# Substitutions in a minibinder against an IS200/IS605 family transposase

The target was an IS200/IS605 family transposase from Bacteroidota: MANTYTSLVVQTVFAVKYRSSMLDKAWRQELFGVIGNLINETDCKTYIVNGVSDHVHCLFGFKPVHCLSDVMQSVKSKSSKWLNETSYLQTRFEWQNGFSAFSYSHGQVEKVYRYIKNQEAHHQSQTFINEYRYMLQKYKVEYDQNYLFHPPLEDIQV

The starting binder was: DEQFELYQGLPIMVAMPIDRELKIRLLERFLERIRDDGDFEFFFVDDRGRERFVMPKEFIRLRIEQLRREQ

Predicted starting complex, target first:
């Protein structure tokens, strides 16, 4: 019987280091399967793992006795090792440090599951940077396109 | 649904290393629009390393405070 007694359902999000679009469509589903198995090995229950070229969404249940940061550290460490042991990439693969997460009631699980399942369809043309530009424009935050990411540090040299 | 979009946008926004002042301004716009009446909480780690889930408005306020201290 599935572990229906998990007291928290969480979505976690983490990204490829530097937001590089390194997760190739040809093999990313295999990677997502590996991530799901790694989550299960931490005594959690994976509902879905999906993503696009530069980030991953995981939906899973976990027990409050587990530390979420420890689960994610284990999953990220082992999945990057797995990917680096393949021949899929020409350069060393790293996840960006950290992750984002949120929890919600079981009543929201199906809506979030469908959102994550359709991630490729919704974000096929949307990297992190394009999603950020969309949000800046939608919420009317003015910006200089030349300085969107890590502005030059020349003013620190004085 | 604007609320769902705001909730899904926050993890993405936090993960991106963009200009700090720009991130703060965007977070302020989210704070004006986001509601605490959904069934969503956000994972936050404070300066002492304590892990907790907090409501959306508190999460945004805490994150803005962290960004301002990093300046």
């Amino acid at each position: 019987m599935a572990n229906t007694y998990t007291s928290l359902v969480v979505q976690t999000v983490f990204a490829v280091k530097y937001r590089s679009s390194m997760l190739d469509k040809a093999w990313r589903q295999e990677l997502f399967g590996v991530i799901g198995n790694l989550i299960n090995e931490t005594d959690c229950k994976t509902y879905i793992v999906n993503g696009v070229s530069d980030h991953v969404h995981c939906l899973f249940g976990f027990k409050p006795v587990h530390c979420l940061s420890d689960v994610m550290q284990s999953v990220k460490s082992k999945s990057s090792k797995w990917l680096n042991e393949t021949s899929y990439l020409q350069t060393r693969f790293e996840w960006q440090n950290g992750f984002s997460a949120f929890s919600y009631s079981h009543g929201q699980v199906e809506k979030v599951y469908r959102y994550i399942k359709n991630q490729e369809a919704h974000h096929q043309s949307q990297t992190f940077i394009n999603e950020y530009r969309y949000m800046l424009q939608k919420y009317k935050v003015e910006y200089d396109q030349n300085y969107l990411f890590h502005p030059p540090l020349e003013d620190i040299q004085v | 649904d604007e609320q769902f979009e705001l909730y899904q946008g926050l993890p993405i926004m936090v993960a991106m290393p963009i200009d700090r002042e720009l991130k703060i301004r965007l977070l302020e716009r989210f704070l004006e629009r986001i509601r605490d009446d959904g069934d969503f909480e956000f994972f936050f780690v404070d300066d002492r390393g304590r892990e907790r889930f907090v409501m959306p408005k508190e999460f945004i306020r805490l994150r803005i405070e962290q960004l301002r201290r990093e300046q």

Every structure and outcome below was computed, and none rests on a binding measurement.

1. With glutamate in place of Lys23, in the binder's second helix, the mutant came out far behind in the prediction. The lysine had only grazed the target's Tyr132, yet the mutant could not be placed reliably on the target. The charge reversal may have mattered, but so light a contact did not explain the result.

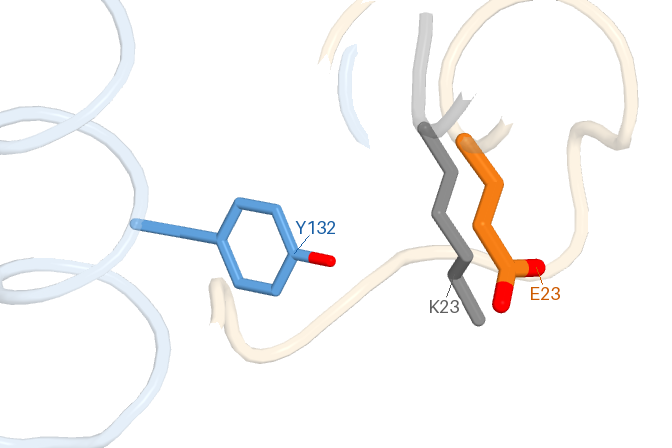
Glutamate (orange) in place of Lys23 (gray), overlaid on the earlier pose beside the target's Tyr132 (blue). Only one of the repeated predictions is pictured each time, with dashes for its possible hydrogen bonds; a bond that most other predictions lack is treated as absent in the text.

2. Glutamine in place of Glu5, in the first helix, performed about the same in silico, so the starting binder remained the working design. The glutamate had formed a salt bridge with the target's Lys138 and a hydrogen bond to its Tyr134. The neutral amide hydrogen-bonded to that lysine instead, apparently an adequate replacement.

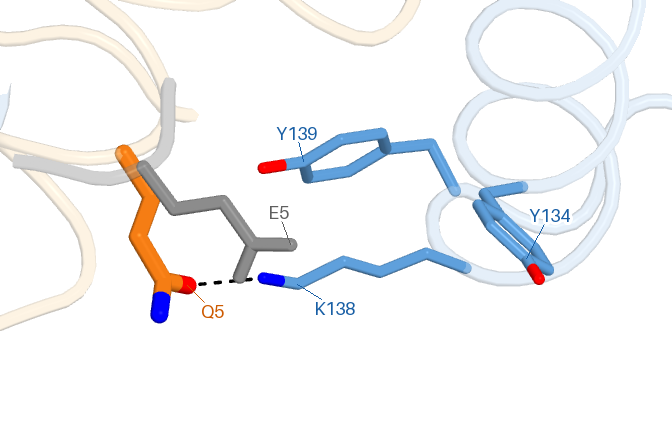
Glutamine in place of Glu5, with the target's Tyr134, Lys138 and Tyr139.

3. Lysine in place of Glu41, in the first strand, came out level and was not kept. Both residues paired with the target's Ser103 through the backbone, a bond that needs no particular side-chain charge.

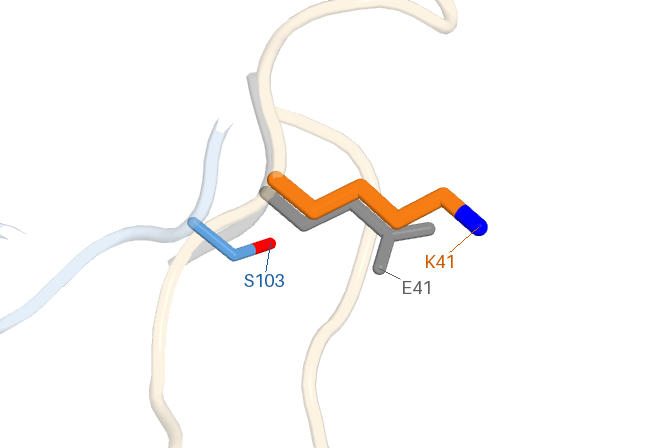
Lysine in place of Glu41, beside the target's Ser103.

4. A mutant combining glutamate in place of Lys23 with lysine in place of Arg29 greatly underperformed in silico. Arg29, in the second helix, had rested against the target's Tyr139 and hydrogen-bonded to its backbone, whereas the mutant had no dependable pose. Glu23 alone had done similar damage, leaving the effect of Lys29 unknown.

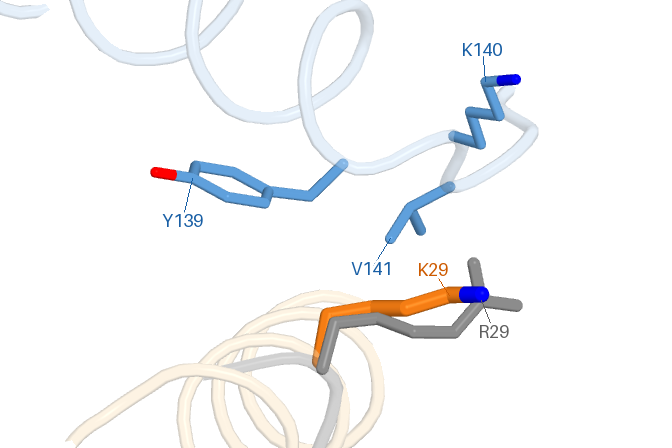
Lysine in place of Arg29, overlaid on the earlier pose near the target's Tyr139, Lys140 and Val141.

5. Asparagine in place of Pro11, in the first helix, came out ahead in the prediction and entered the working design. Proline had lain against the target's Val13 and Phe102, with a backbone hydrogen bond to its Ser100. Asparagine kept the latter two contacts and added another hydrogen bond to that serine, suggesting that a small polar group suited the site. The binder's Tyr7 and Ala15 also gained packing against the target's Phe102 and Val13, respectively.

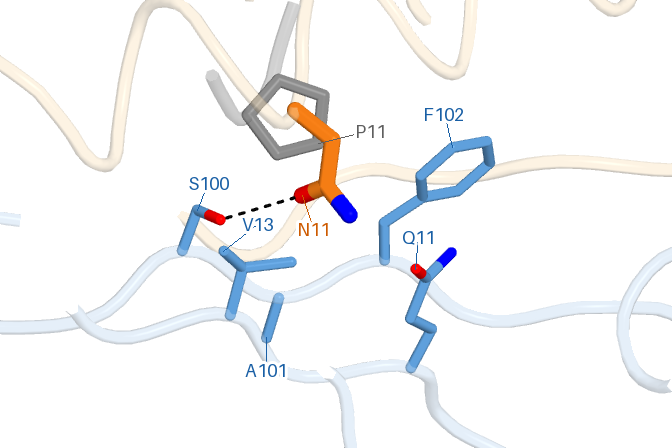
Asparagine in place of Pro11, with the target's Val13, Ser100 and Phe102.

6. With alanine in place of Phe42, in the first strand, the mutant far outperformed the working design in silico and replaced it. Both the ring and the methyl group touched the target's Phe102. The smaller side chain may have relieved crowding there, although the contacts alone did not account for so large a gain.

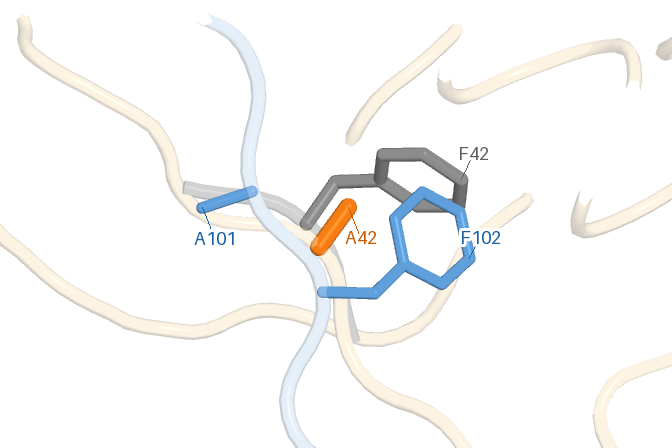
Alanine in place of Phe42, beside the target's Ala101 and Phe102.

7. Leucine in place of Glu51, in the second strand, fell behind in the prediction and was dropped. Glutamate had hydrogen-bonded to the target's Ser69 and the backbone of its Leu68, while leucine merely brushed the serine. A hydrocarbon side chain cannot make such bonds, which probably explained the loss.

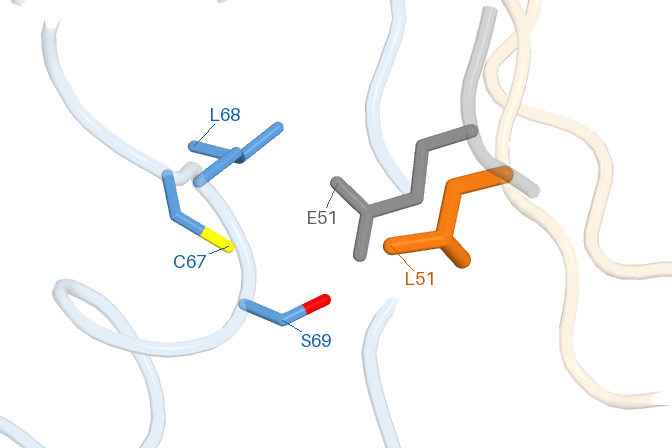
Leucine in place of Glu51, with the target's Cys67, Leu68 and Ser69.

8. Arginine in place of Asn11, together with aspartate in place of Glu51, underperformed by a wide margin in silico. Arginine reached the target's Val13, His57 and Tyr115 but gave up asparagine's side-chain bonds to its Ser100 and Ala101, and the binder's Gln8 lost hydrogen bonds too. Aspartate still bonded to the target's Leu68 and Ser69. The bulky arginine was thus the likelier cause, though neither substitution was tested alone.

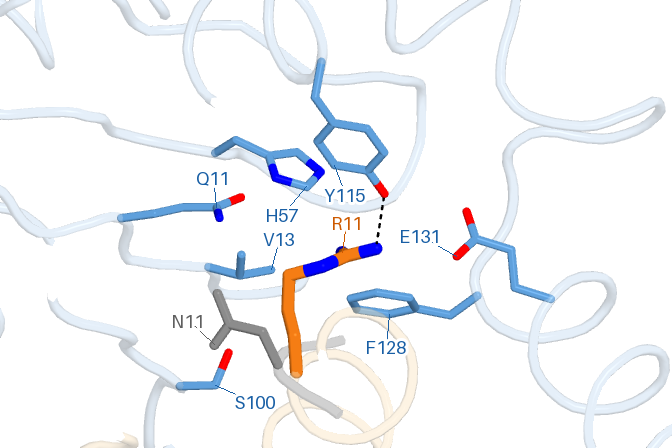
Arginine in place of Asn11, with the target's Val13, His57, Ser100 and Tyr115.

9. Glycine in place of Glu41 left the prediction essentially unchanged and was not adopted. Backbone pairing with the target's Ser103 survived removal of the side chain, again suggesting that the main chain did the work here.

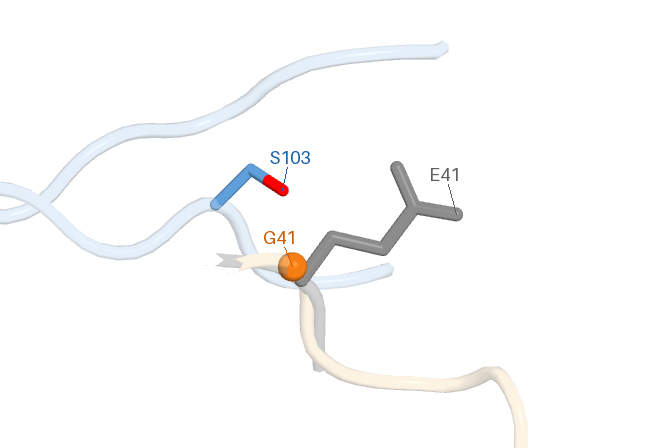
Glycine in place of Glu41, beside the target's Ser103.

10. The mutant with glutamate in place of Arg25 and isoleucine in place of Val45 came out ahead in the prediction and became the working design. Position 25, in the second helix, moved from the target's Val141 to its Met135, while position 45, in the first strand, still only skimmed its Ser69. The pose shifted, bringing the binder's Met13 and Phe30 onto the target's Phe128 and breaking the salt bridge from Glu5 to the target's Lys138. This repacking may have supplied the gain, which could not be assigned to either substitution.

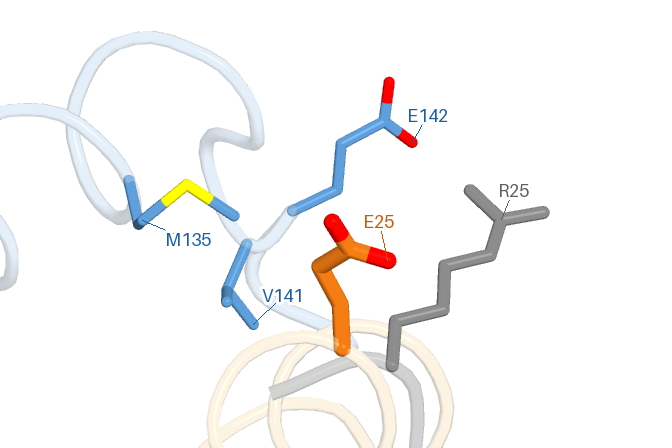
Glutamate in place of Arg25, with the target's Met135, Val141 and Glu142.

11. Arginine in place of Phe4, in the first helix, underperformed in silico. The ring had packed against the target's Lys111, Val112 and Tyr115. Arginine retained only the lysine contact, bringing like charges together, and the binder's Asp1 lost its salt bridge to that lysine. Lost packing and repulsion probably both contributed.

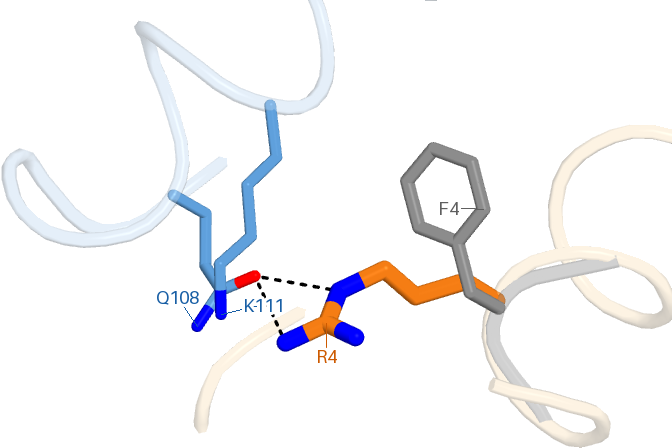
Arginine in place of Phe4, near the target's Gln108 and Lys111, with the old binder overlaid on the new pose.

12. Proline in place of Glu25 came out behind in the prediction. Contact with the target's Met135 gave way to a faint touch on its Val141, and as the pose shifted, the binder's Met13 left the target's Phe128. Proline lacks the backbone hydrogen that helices use for bonding and may have distorted the second helix.

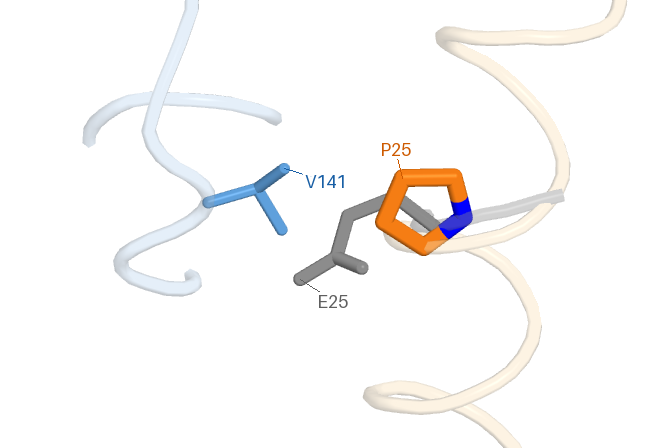
Proline in place of Glu25, near the target's Val141, with the old binder overlaid on the new pose.

13. Glutamate in place of Asp39, in the loop before the first strand, roughly tied with the working design and was not kept. Both acids hydrogen-bonded to the target's Ser105 through backbone and side chain and leaned on its Gln108, so the extra length seemed to add little.

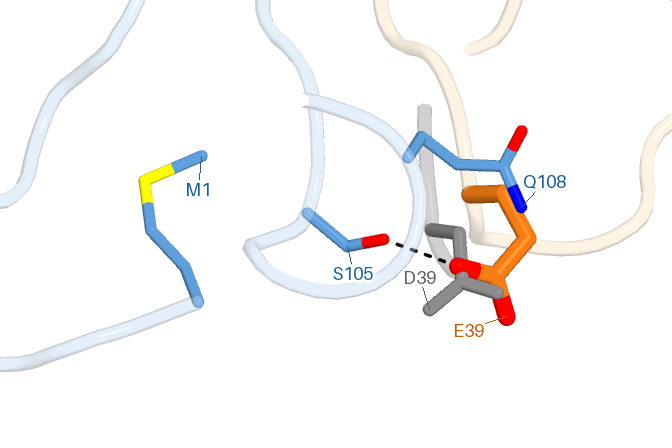
Glutamate in place of Asp39, with the target's Ser105 and Gln108.

14. Phenylalanine in place of Met16, paired with leucine in place of Glu25, made no appreciable difference in silico, and neither was carried forward. In the loop between the helices, methionine had touched the target's Arg19 and His55, and the ring added its Ala15, Asp54 and Phe128. Leucine lay against the target's Val141 instead of its Met135. The binder's Pro17 lost packing, however, so gains and losses may have cancelled.

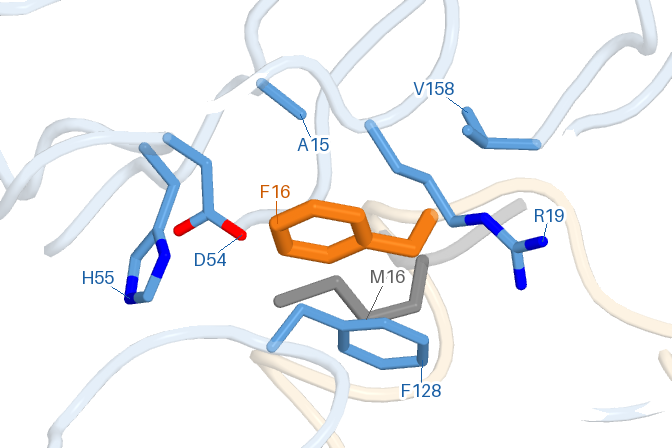
Phenylalanine in place of Met16, near the target's Arg19, His55 and Phe128, with the old binder overlaid on the new pose.

15. With glycine in place of Leu10 and aspartate in place of Glu41, the mutant finished far behind in the prediction. Leucine had packed against the target's Phe102 and glutamate had paired with its Ser103, but no convincing complex now emerged. Glycine removes packing and tends to loosen helices, making it the stronger suspect, although aspartate is also poorly suited to strands.

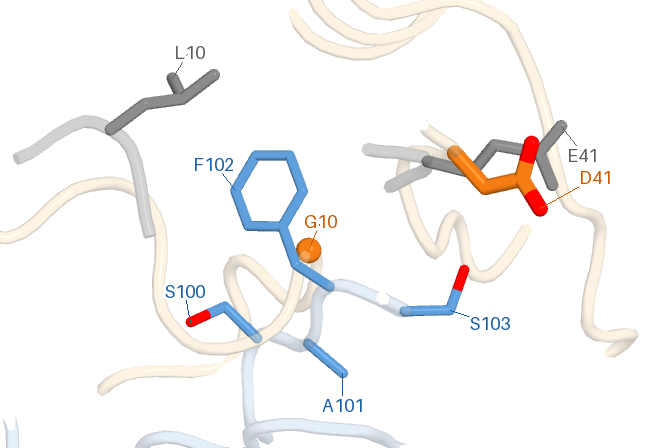
Glycine in place of Leu10 and aspartate in place of Glu41, overlaid on the earlier pose along the target's Ser100 to Ser103.

16. Tyrosine in place of Glu51 underperformed severely in silico. It preserved contact with the target's Cys67 but lost the hydrogen bond to its Ser69. As with leucine, the result suggested that this site preferred a compact hydrogen-bond acceptor to a largely nonpolar group.

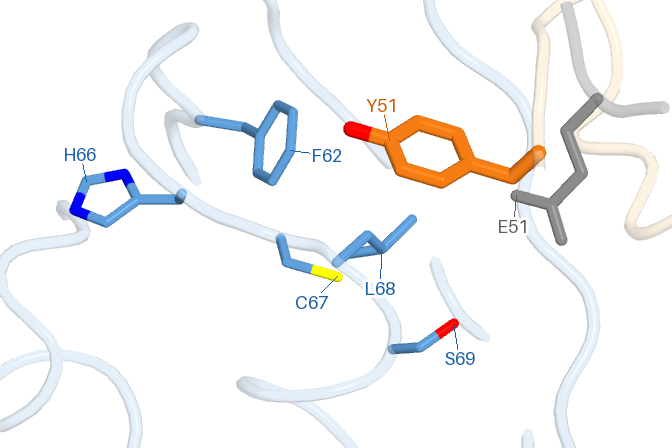
Tyrosine in place of Glu51, with the target's Cys67, Leu68 and Ser69.

17. Leucine in place of Phe40 and glutamine in place of Glu51 together put the mutant far behind in the prediction. Phe40, in the first strand, had rested on the target's Tyr104 and Gln108, and Glu51 had bonded to its Ser69. The mutant could not be positioned with any certainty, and losing the ring, the charge or both may have been responsible.

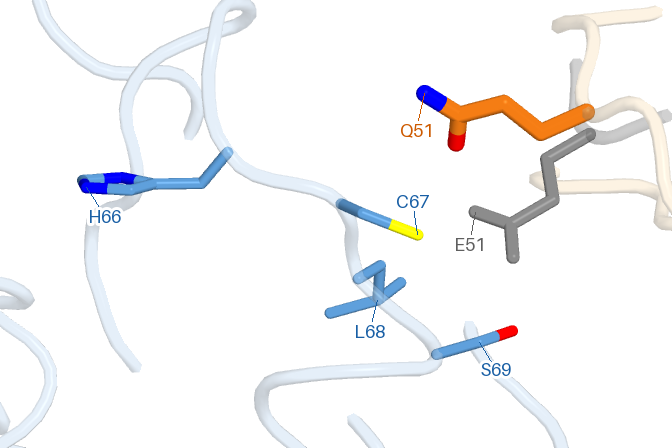
Glutamine in place of Glu51, overlaid on the earlier pose near the target's Cys67, Leu68 and Ser69.

18. Asparagine in place of Phe4 underperformed the working design in silico. The ring's packing against the target's Lys111, Val112 and Tyr115 was replaced by no lasting contact, and the binder's Asp1 again lost its salt bridge. Since a neutral residue also fell behind, lost packing seemed a better common explanation at this position than repulsion.

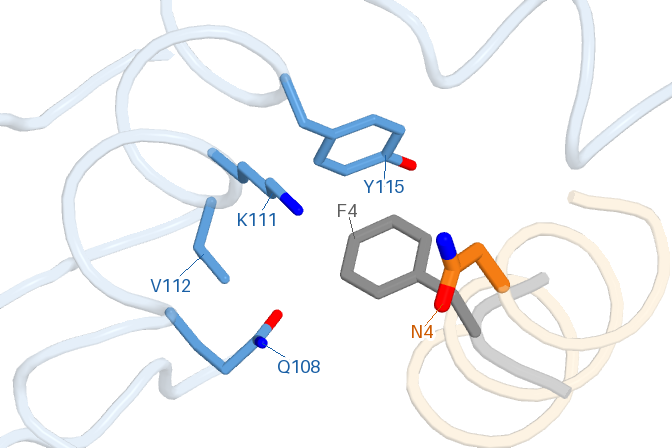
Asparagine in place of Phe4, with the target's Lys111, Val112 and Tyr115.

The best design overall was mutant 10, which came out far ahead of the starting binder and had a confidently predicted interface. It carried asparagine in place of Pro11, glutamate in place of Arg25, alanine in place of Phe42 and isoleucine in place of Val45.

Its sequence was: DEQFELYQGLNIMVAMPIDRELKIELLERFLERIRDDGDFEAFFIDDRGRERFVMPKEFIRLRIEQLRREQ

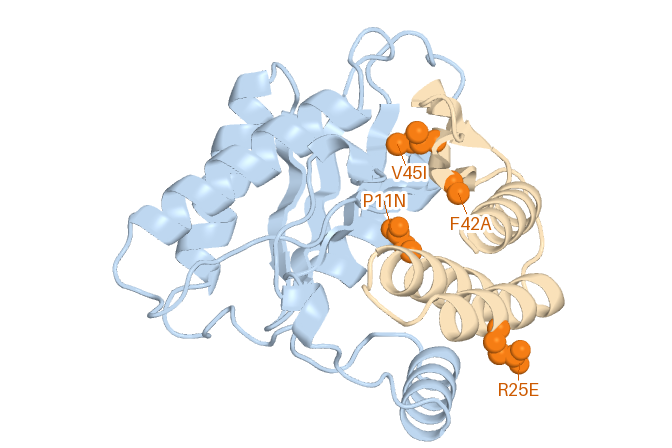
The whole final complex, with the target pale blue, the binder pale orange and the substituted side chains as orange spheres.

The predictions favored a binder whose residues 39 to 43 paired through the backbone with the target's Ala101, Ser103 and Ser105. Along this stretch, position 39 accepted either acid, position 41 tolerated lysine or glycine, and position 42 did much better with alanine than with phenylalanine. In the first helix, they favored an aromatic ring at position 4 against the target's Lys111, Val112 and Tyr115, and a small hydrogen-bonding amide at position 11 beside its Ser100. Glutamate was preferred at binder position 51, facing the target's Ser69. The second helix covered the target's Phe128, Tyr132 and Met135, and the binder's Glu25 and Ile45 were supported only as a pair.

The predictions disfavored polar replacements for the binder's Phe4, glutamate at position 23, proline at 25, and leucine or tyrosine at 51. Arginine at 11 and the loss of Leu10 or Phe40 also looked unfavorable, though that evidence came only from double mutants.